Changing a nanobody against a Burkholderiaceae hypothetical protein

Target, a hypothetical protein from Burkholderiaceae (possibly one domain of it): MVSTVEREIPVKAYVVNQGGQLVATLENGVEIREDDPRVLADRLFEAGVRKEEVAMPDWRAGDVSPHAGVKIKLYARLAQLREL

Starting nanobody (VHH): QVQLQESGGGLVQAGGSLTLSCAVSGLTISDALIGWFRQAPGKEREFVAAINEPFRRIYYTDSVKGRFTISRDNAKNTVFLQMNSLKPEDTAVYYCAADRRPGLLGVDLPERYSYWGQGTQVTVSS

This is the structural model for those sequences.
Amino acid sequence: MVSTVEREIPVKAYVVNQGGQLVATLENGVEIREDDPRVLADRLFEAGVRKEEVAMPDWRAGDVSPHAGVKIKLYARLAQLREL
Amino acid sequence: QVQLQESGGGLVQAGGSLTLSCAVSGLTISDALIGWFRQAPGKEREFVAAINEPFRRIYYTDSVKGRFTISRDNAKNTVFLQMNSLKPEDTAVYYCAADRRPGLLGVDLPERYSYWGQGTQVTVSS
Repeated sequence: MVSTVEREIPVKAYVVNQGGQLVATLENGVEIREDDPRVLADRLFEAGVRKEEVAMPDWRAGDVSPHAGVKIKLYARLAQLREL
Repeated sequence: QVQLQESGGGLVQAGGSLTLSCAVSGLTISDALIGWFRQAPGKEREFVAAINEPFRRIYYTDSVKGRFTISRDNAKNTVFLQMNSLKPEDTAVYYCAADRRPGLLGVDLPERYSYWGQGTQVTVSS
């Protein structure tokens, strides 16, 4: 049997840039692909994923890392959705 | 281009401790799933522990939980396995393995992992 140890705030979605699209991978391996970071945020929120549960590679990952402006838009939209 | 290099194996008395290291090149461990497996003579390769950095998850097989600790140093791109309270049953070749895919399924299955080291021998004498 395999036991899981989680860190303080677990990540539920990991978002990368792939071929000009944003690709979010959820815990169960399901992928959500969107061009627009705000649309992706809406879909993540509907799937129960909150802002603090989203992670992305930092800029050192090169092309796999979403651009800073895209990261800002995604997180800002998730923060906005929380307050609705 | 992806290389995994284990080190730190050796002979140790029961109750003793060892730290294994897995130095990784060609792949950034903070973006990957890294696992430890072991294979004793005449047995199938079995899962020991894994760290999934993208999802901030650490996994242990039940027989090592509380005795073994997986950790990493992202600056050195190295994963560690601290093994305490070692038993003769822990005697095996220990393999480091890695996979780029970020999902949480199958972390205990050897077929999930795309890259493997050559292994390091751990021998625990009674």

The target site includes strand residues Ala13, Tyr14, Thr25, Leu26 and Gly29, with loop residues such as Ile9 to Lys12, Glu27 and Asn28. Numbering is sequential along each chain, without an antibody scheme. All structures here are computed, and the effects on binding are estimates that no experiment has checked. The starting nanobody, which has no reliable modelled pose, is the first running best.

Variant 1. Pro54→Trp and Arg57→Tyr, both in the binder's CDR2, are predicted to diminish binding. They add aromatic bulk and remove a positive charge, but neither design settles into a pose, so no contact explains the result.

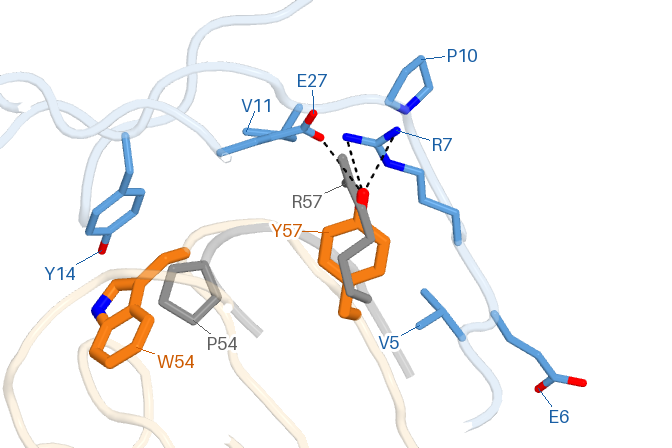
Pro54→Trp and Arg57→Tyr near target Glu6, Tyr14 and Glu27, with old side chains gray, new ones orange and target residues blue. The close-ups each come from a single predicted structure, whose polar contacts are dashed; a bond that most other predictions lack is treated as absent in the text.

Variant 2. With Phe55→Gly and Tyr59→Leu in CDR2, the modelled interaction gets weaker. The loop loses two aromatic rings and gains a flexible glycine, and its placement stays uncertain.

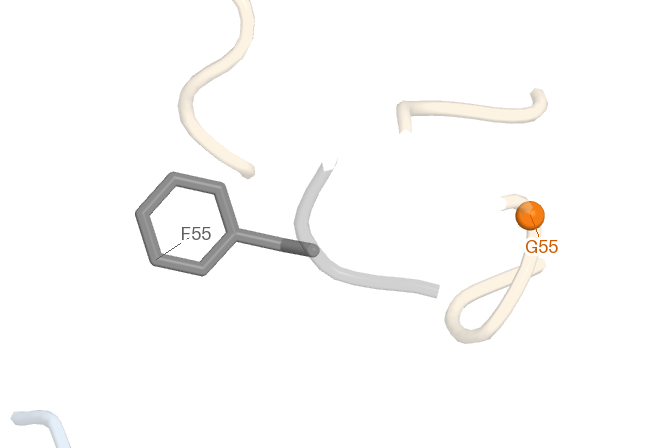
Phe55→Gly, with the old binder laid onto the new pose and no target residue close enough to draw.

Variant 3. Phe55→Leu in CDR2 plus Pro102→Asp in CDR3 is predicted to diminish binding. Aspartate swaps a rigid ring for a negative charge, but there are no dependable contacts to interpret.

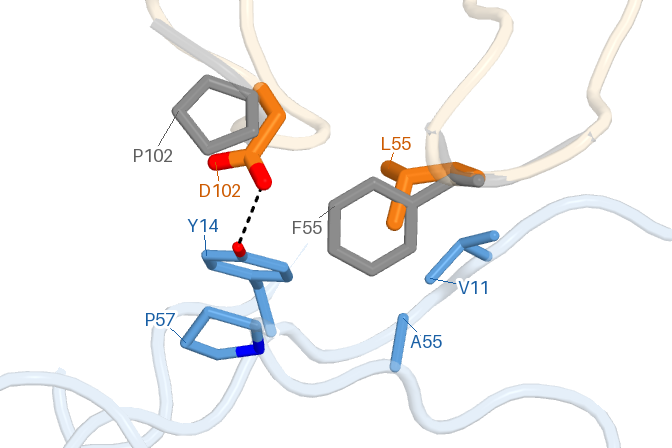
Phe55→Leu and Pro102→Asp near target Val11, Tyr14, Ala55 and Pro57, with the old binder laid onto the new pose.

Variant 4. Phe55→Leu paired with Leu104→Met in CDR3 gives a weaker modelled interaction. Both positions remain hydrophobic, and the binder still finds no definite placement.

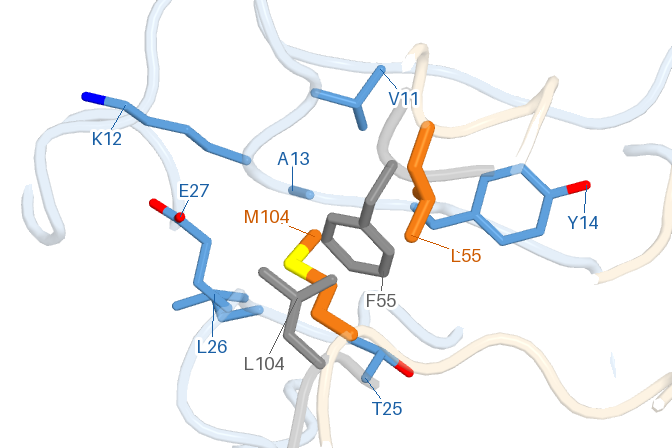
Phe55→Leu and Leu104→Met with target Val11 to Tyr14 and Thr25 to Glu27.

Variant 5. Gly103→His, alone in CDR3, is predicted to diminish binding. Glycine allows backbone angles that histidine disfavors, which may matter, though no trustworthy pose supports the idea.

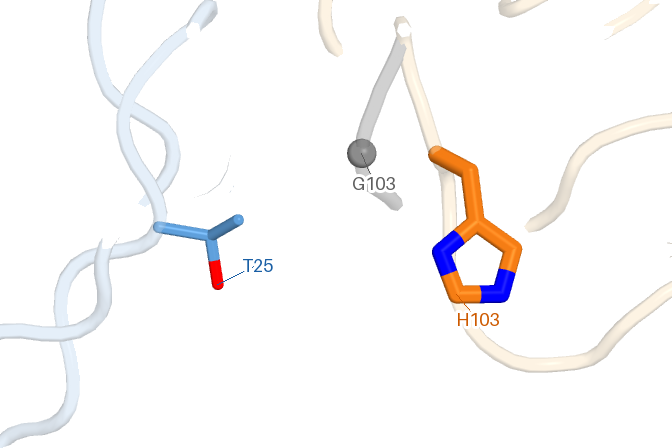
Gly103→His beside target Thr25.

Variant 6. For Arg57→Tyr by itself, the modelled interaction gets weaker. The pose remains unresolved, but this change evidently costs something even without variant 1's tryptophan.

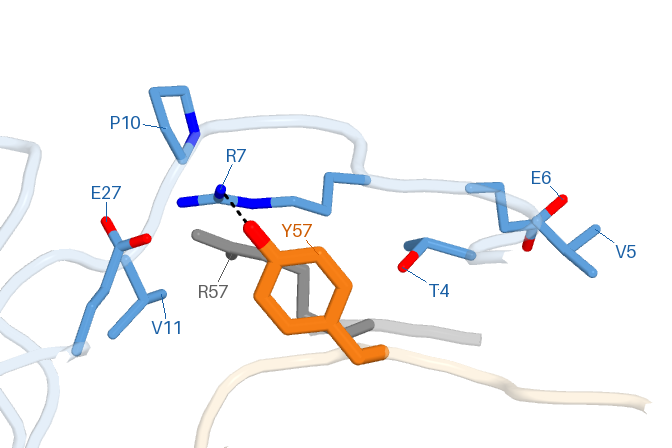
Arg57→Tyr near target Glu6, Pro10, Val11 and Glu27.

Variant 7. Phe55→Trp and Tyr59→Ser together are predicted to diminish binding. One CDR2 ring grows and another disappears, with no clear pose to separate their effects.

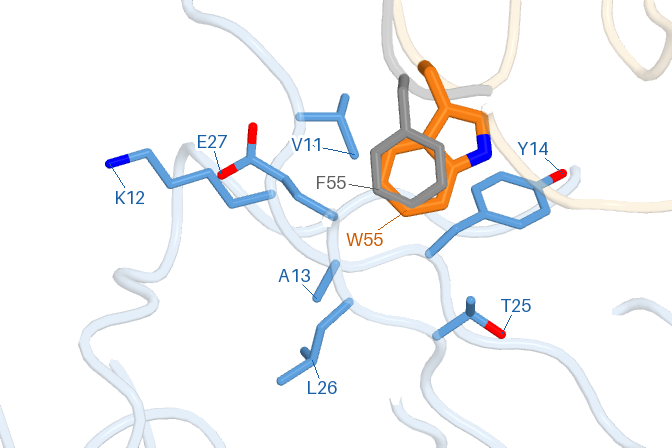
Phe55→Trp with target Val11 to Tyr14 and Thr25 to Glu27.

Variant 8. Asp31→Gly in CDR1 with Arg57→Phe leaves the modelled interaction weaker. Two charges go, and the binder's position is still in doubt. The starting sequence remains the running best.

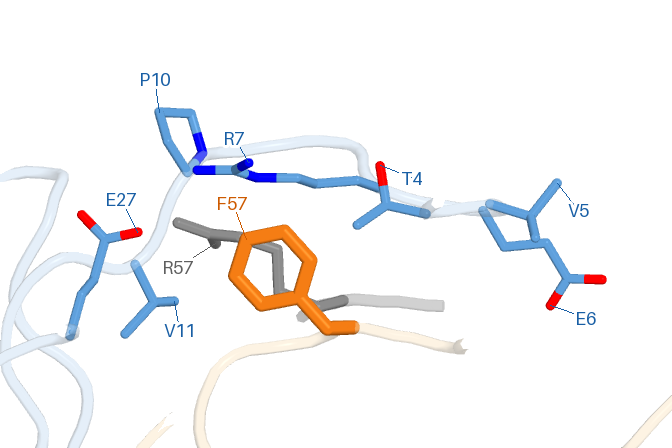
Arg57→Phe near target Glu6, Pro10, Val11 and Glu27.

Variant 9. Pro102→Ile and Leu109→Arg, both in CDR3, are predicted to boost binding. A credible pose emerges, with Ile102 resting against the target's Tyr14 and Thr25. A branched hydrocarbon suits that aromatic ring and threonine's methyl group. Arg109 makes no lasting target contact, so isoleucine is the likelier cause, although the pair is not tested apart. Both changes enter the running best.

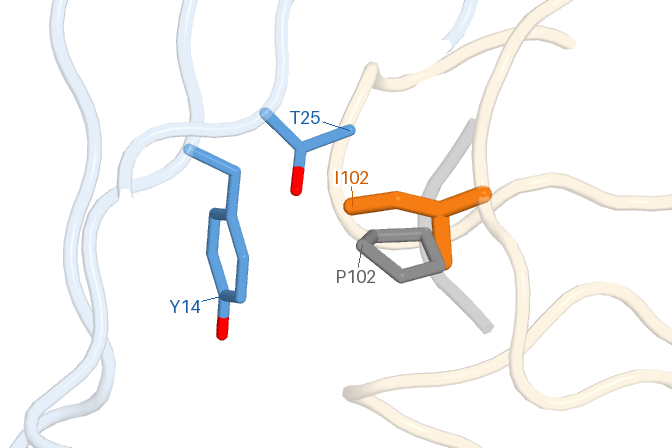
Pro102→Ile with target Tyr14 and Thr25.

Variant 10. With Tyr59→Met in CDR2 and Asp108→Glu in CDR3, the modelled interaction gets stronger. Tyr59 lies against target Val2, while the flexible methionine reaches Thr4 as well. Asp108 has no consistent contact, but the longer glutamate meets Val2. Elsewhere, binder Leu105 comes to rest on target Asn28. The added packing plausibly explains the gain, and both changes are carried forward.

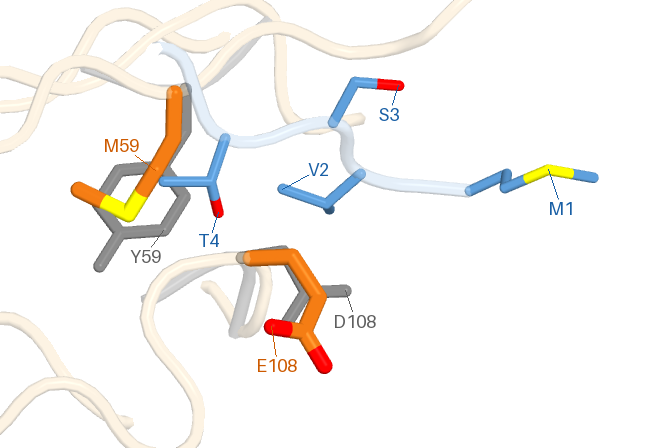
Tyr59→Met and Asp108→Glu with target Met1, Val2, Ser3 and Thr4.

Variant 11. Phe55→Leu combined with Gly103→Ala is predicted to diminish binding. In the running best, Phe55 spans two target segments, Val11 to Ala13 and Thr25 to Glu27. Leucine keeps Val11 and Glu27 and adds a backbone-to-backbone hydrogen bond with Val11, but loses the rest. Ala103, like the glycine, only grazes the stretch from Leu26 to Gly29. Losing the ring's broad coverage seems the more probable cost.

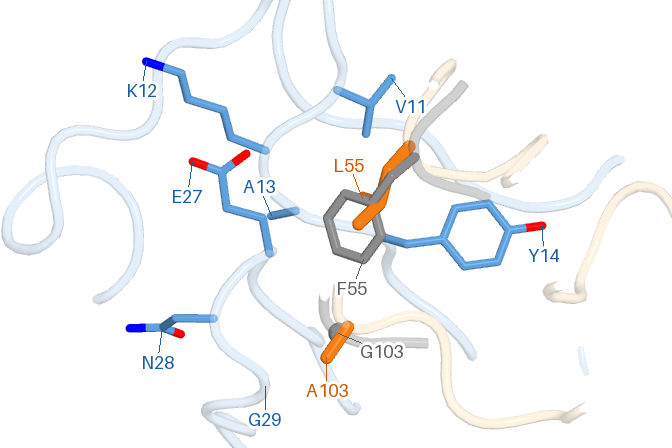
Phe55→Leu and Gly103→Ala with target Val11 to Tyr14 and Glu27 to Gly29.

Variant 12. Pro54→Ile plus Arg57→Asp makes the modelled interaction much weaker, and the pose becomes unreliable. In the running best, Pro54 sits on target Tyr14. Arg57 forms salt bridges with target Glu6 and Glu27, hydrogen-bonds to the Val11 backbone, and lies along Glu6 and Pro10. Aspartate would put a negative charge between those glutamates, a likely source of repulsion, though Ile54 may also contribute.

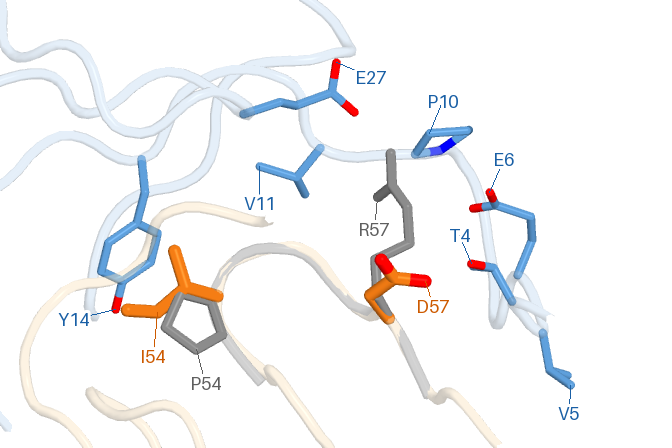
Pro54→Ile and Arg57→Asp near target Glu6, Tyr14 and Glu27, with the variant laid onto the earlier design's pose.

Variant 13. Phe55→Leu with Arg57→Ser is predicted to diminish binding sharply. No convincing pose survives the loss of both the ring and the salt-bridging charge. Leu55 still allows a pose in variant 11, which points toward the missing arginine, since serine is too short and uncharged to replace it.

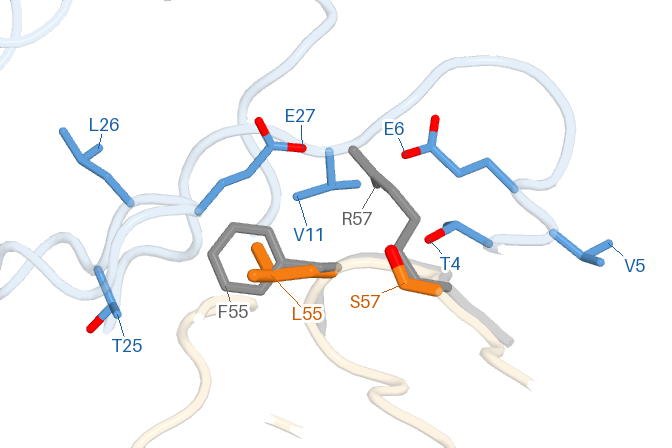
Phe55→Leu and Arg57→Ser near target Glu6, Val11 and Thr25 to Glu27.

Variant 14. Under Phe55→Tyr and Gly103→Arg, the modelled interaction gets far weaker, again without a dependable pose. Tyrosine adds a hydroxyl to a ring already surrounded by target residues. Arginine adds a long chain where glycine just skims target Leu26, Glu27 and Gly29. Either could crowd the interface.

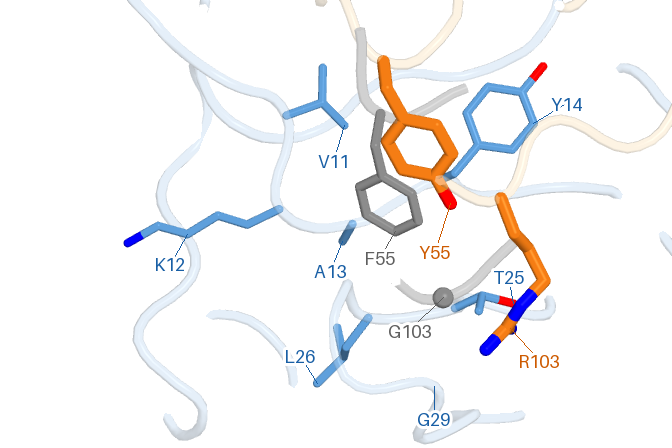
Phe55→Tyr and Gly103→Arg near target Val11 to Tyr14, Thr25, Leu26 and Gly29.

Variant 15. Asp31→Leu, a single CDR1 change, is predicted to boost binding greatly. Aspartate hydrogen-bonds to target Tyr14, whereas leucine packs against it, joining binder Pro54 and Ile102 around that residue. Nonpolar cover for the ring probably pays better than a hydrogen bond from a carboxylate that must shed water to get there. The gain comes despite binder Asp62 losing contact with target Met1. Leu31 joins the running best.

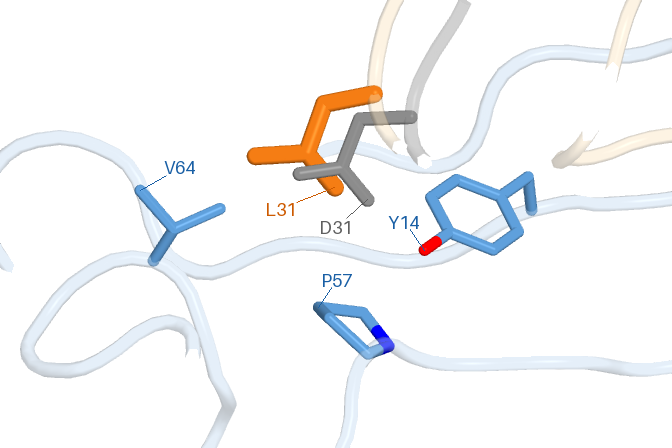
Asp31→Leu with target Tyr14, Pro57 and Val64.

Variant 16. Arg57→Val together with Gly103→Gln leaves the modelled interaction much weaker. The salt bridge to target Glu27 disappears, and valine merely brushes Thr4 and Arg7. Gln103 presses on target Asn28 and Gly29, where glycine made only light contact with the loop. Binder Phe55 loses Thr25 and Leu105 loses Asn28. New packing by binder Leu31 on Val64, Arg56 on Arg7 and Asp62 on Met1 does not compensate. The lost charge pair and a shifted fit may both be responsible.

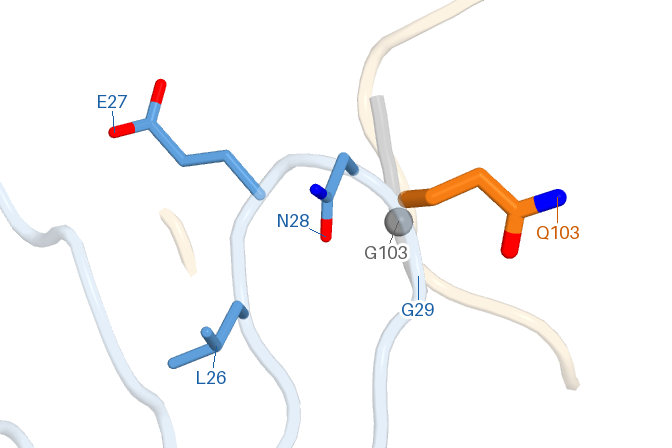
Gly103→Gln with target Leu26, Glu27, Asn28 and Gly29.

Variant 17. Leu104→His in CDR3 is predicted to diminish binding. Both residues form a backbone-to-backbone hydrogen bond with target Glu27, but only leucine also packs against it. As this is the sole change, it suggests that the side chain's fit counts alongside the backbone pairing. Even glutamate has a hydrocarbon stem for leucine to lean on.

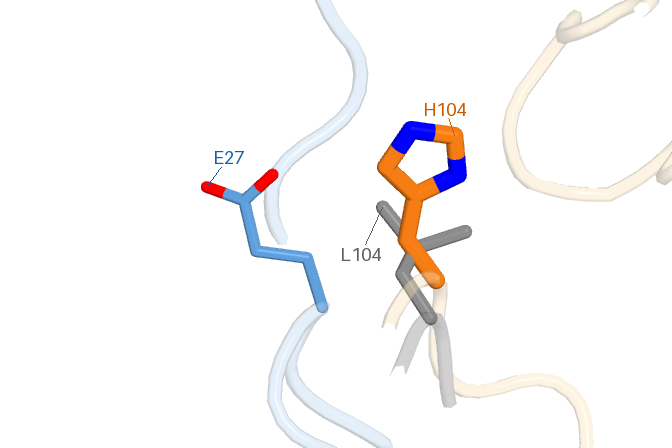
Leu104→His beside target Glu27.

Variant 18. With Leu31→Glu and Pro54→Ala, the modelled interaction gets far weaker. Both positions still pack on target Tyr14, and Glu31 adds a hydrogen bond to it, while binder Phe55 trades Ala13 for Tyr14. The contacts alone do not explain so large a drop. A charge at position 31 may be costly, as variant 15 suggests, and losing proline may loosen CDR2.

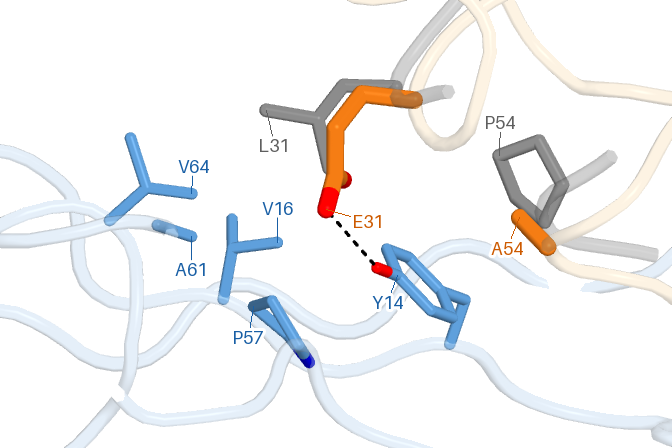
Leu31→Glu and Pro54→Ala with target Tyr14, Val16, Pro57, Ala61 and Val64.

The best design overall is variant 15, carrying Asp31→Leu, Tyr59→Met, Pro102→Ile, Asp108→Glu and Leu109→Arg. Its modelled interaction is far stronger than the starting design's, and its predicted interface is well defined.

Final sequence: QVQLQESGGGLVQAGGSLTLSCAVSGLTISLALIGWFRQAPGKEREFVAAINEPFRRIMYTDSVKGRFTISRDNAKNTVFLQMNSLKPEDTAVYYCAADRRIGLLGVERPERYSYWGQGTQVTVSS

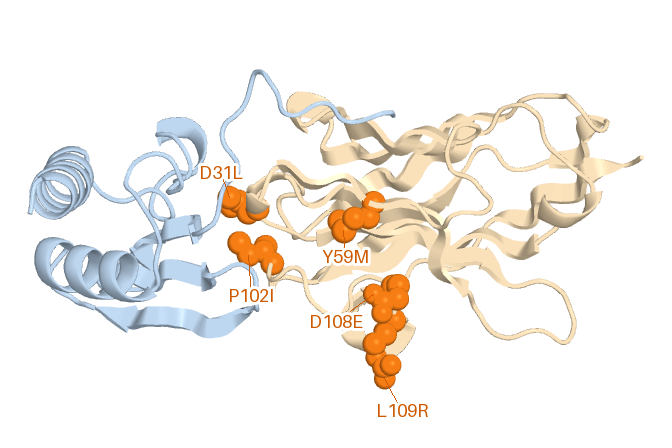
The whole final complex, with the target pale blue, the binder pale orange and side chains that differ from the start as orange spheres.

The predictions favor a nonpolar cluster around target Tyr14, built from binder Leu31, Pro54 and Ile102, with the clearest evidence for leucine over aspartate at 31. They favor keeping Phe55, whose ring bridges target Val11 to Ala13 and Thr25 to Glu27, although it is never changed alone. Target Glu27 is best served by a positive Arg57 for the salt bridge and by Leu104 for packing and backbone pairing. Binder Arg56 hydrogen-bonds to the Ile9 backbone and lies on Val11, and Leu105 covers Asn28, but neither is varied. Met59 and Glu108 help as a pair, yet are not among the final design's main contacts.

On these predictions, the things to avoid are an acidic residue at binder position 31, loss of the charge at 57, histidine at 104, and anything larger than glycine at 103. Replacing Phe55 or Pro54 also looks risky, though that evidence comes only from paired changes.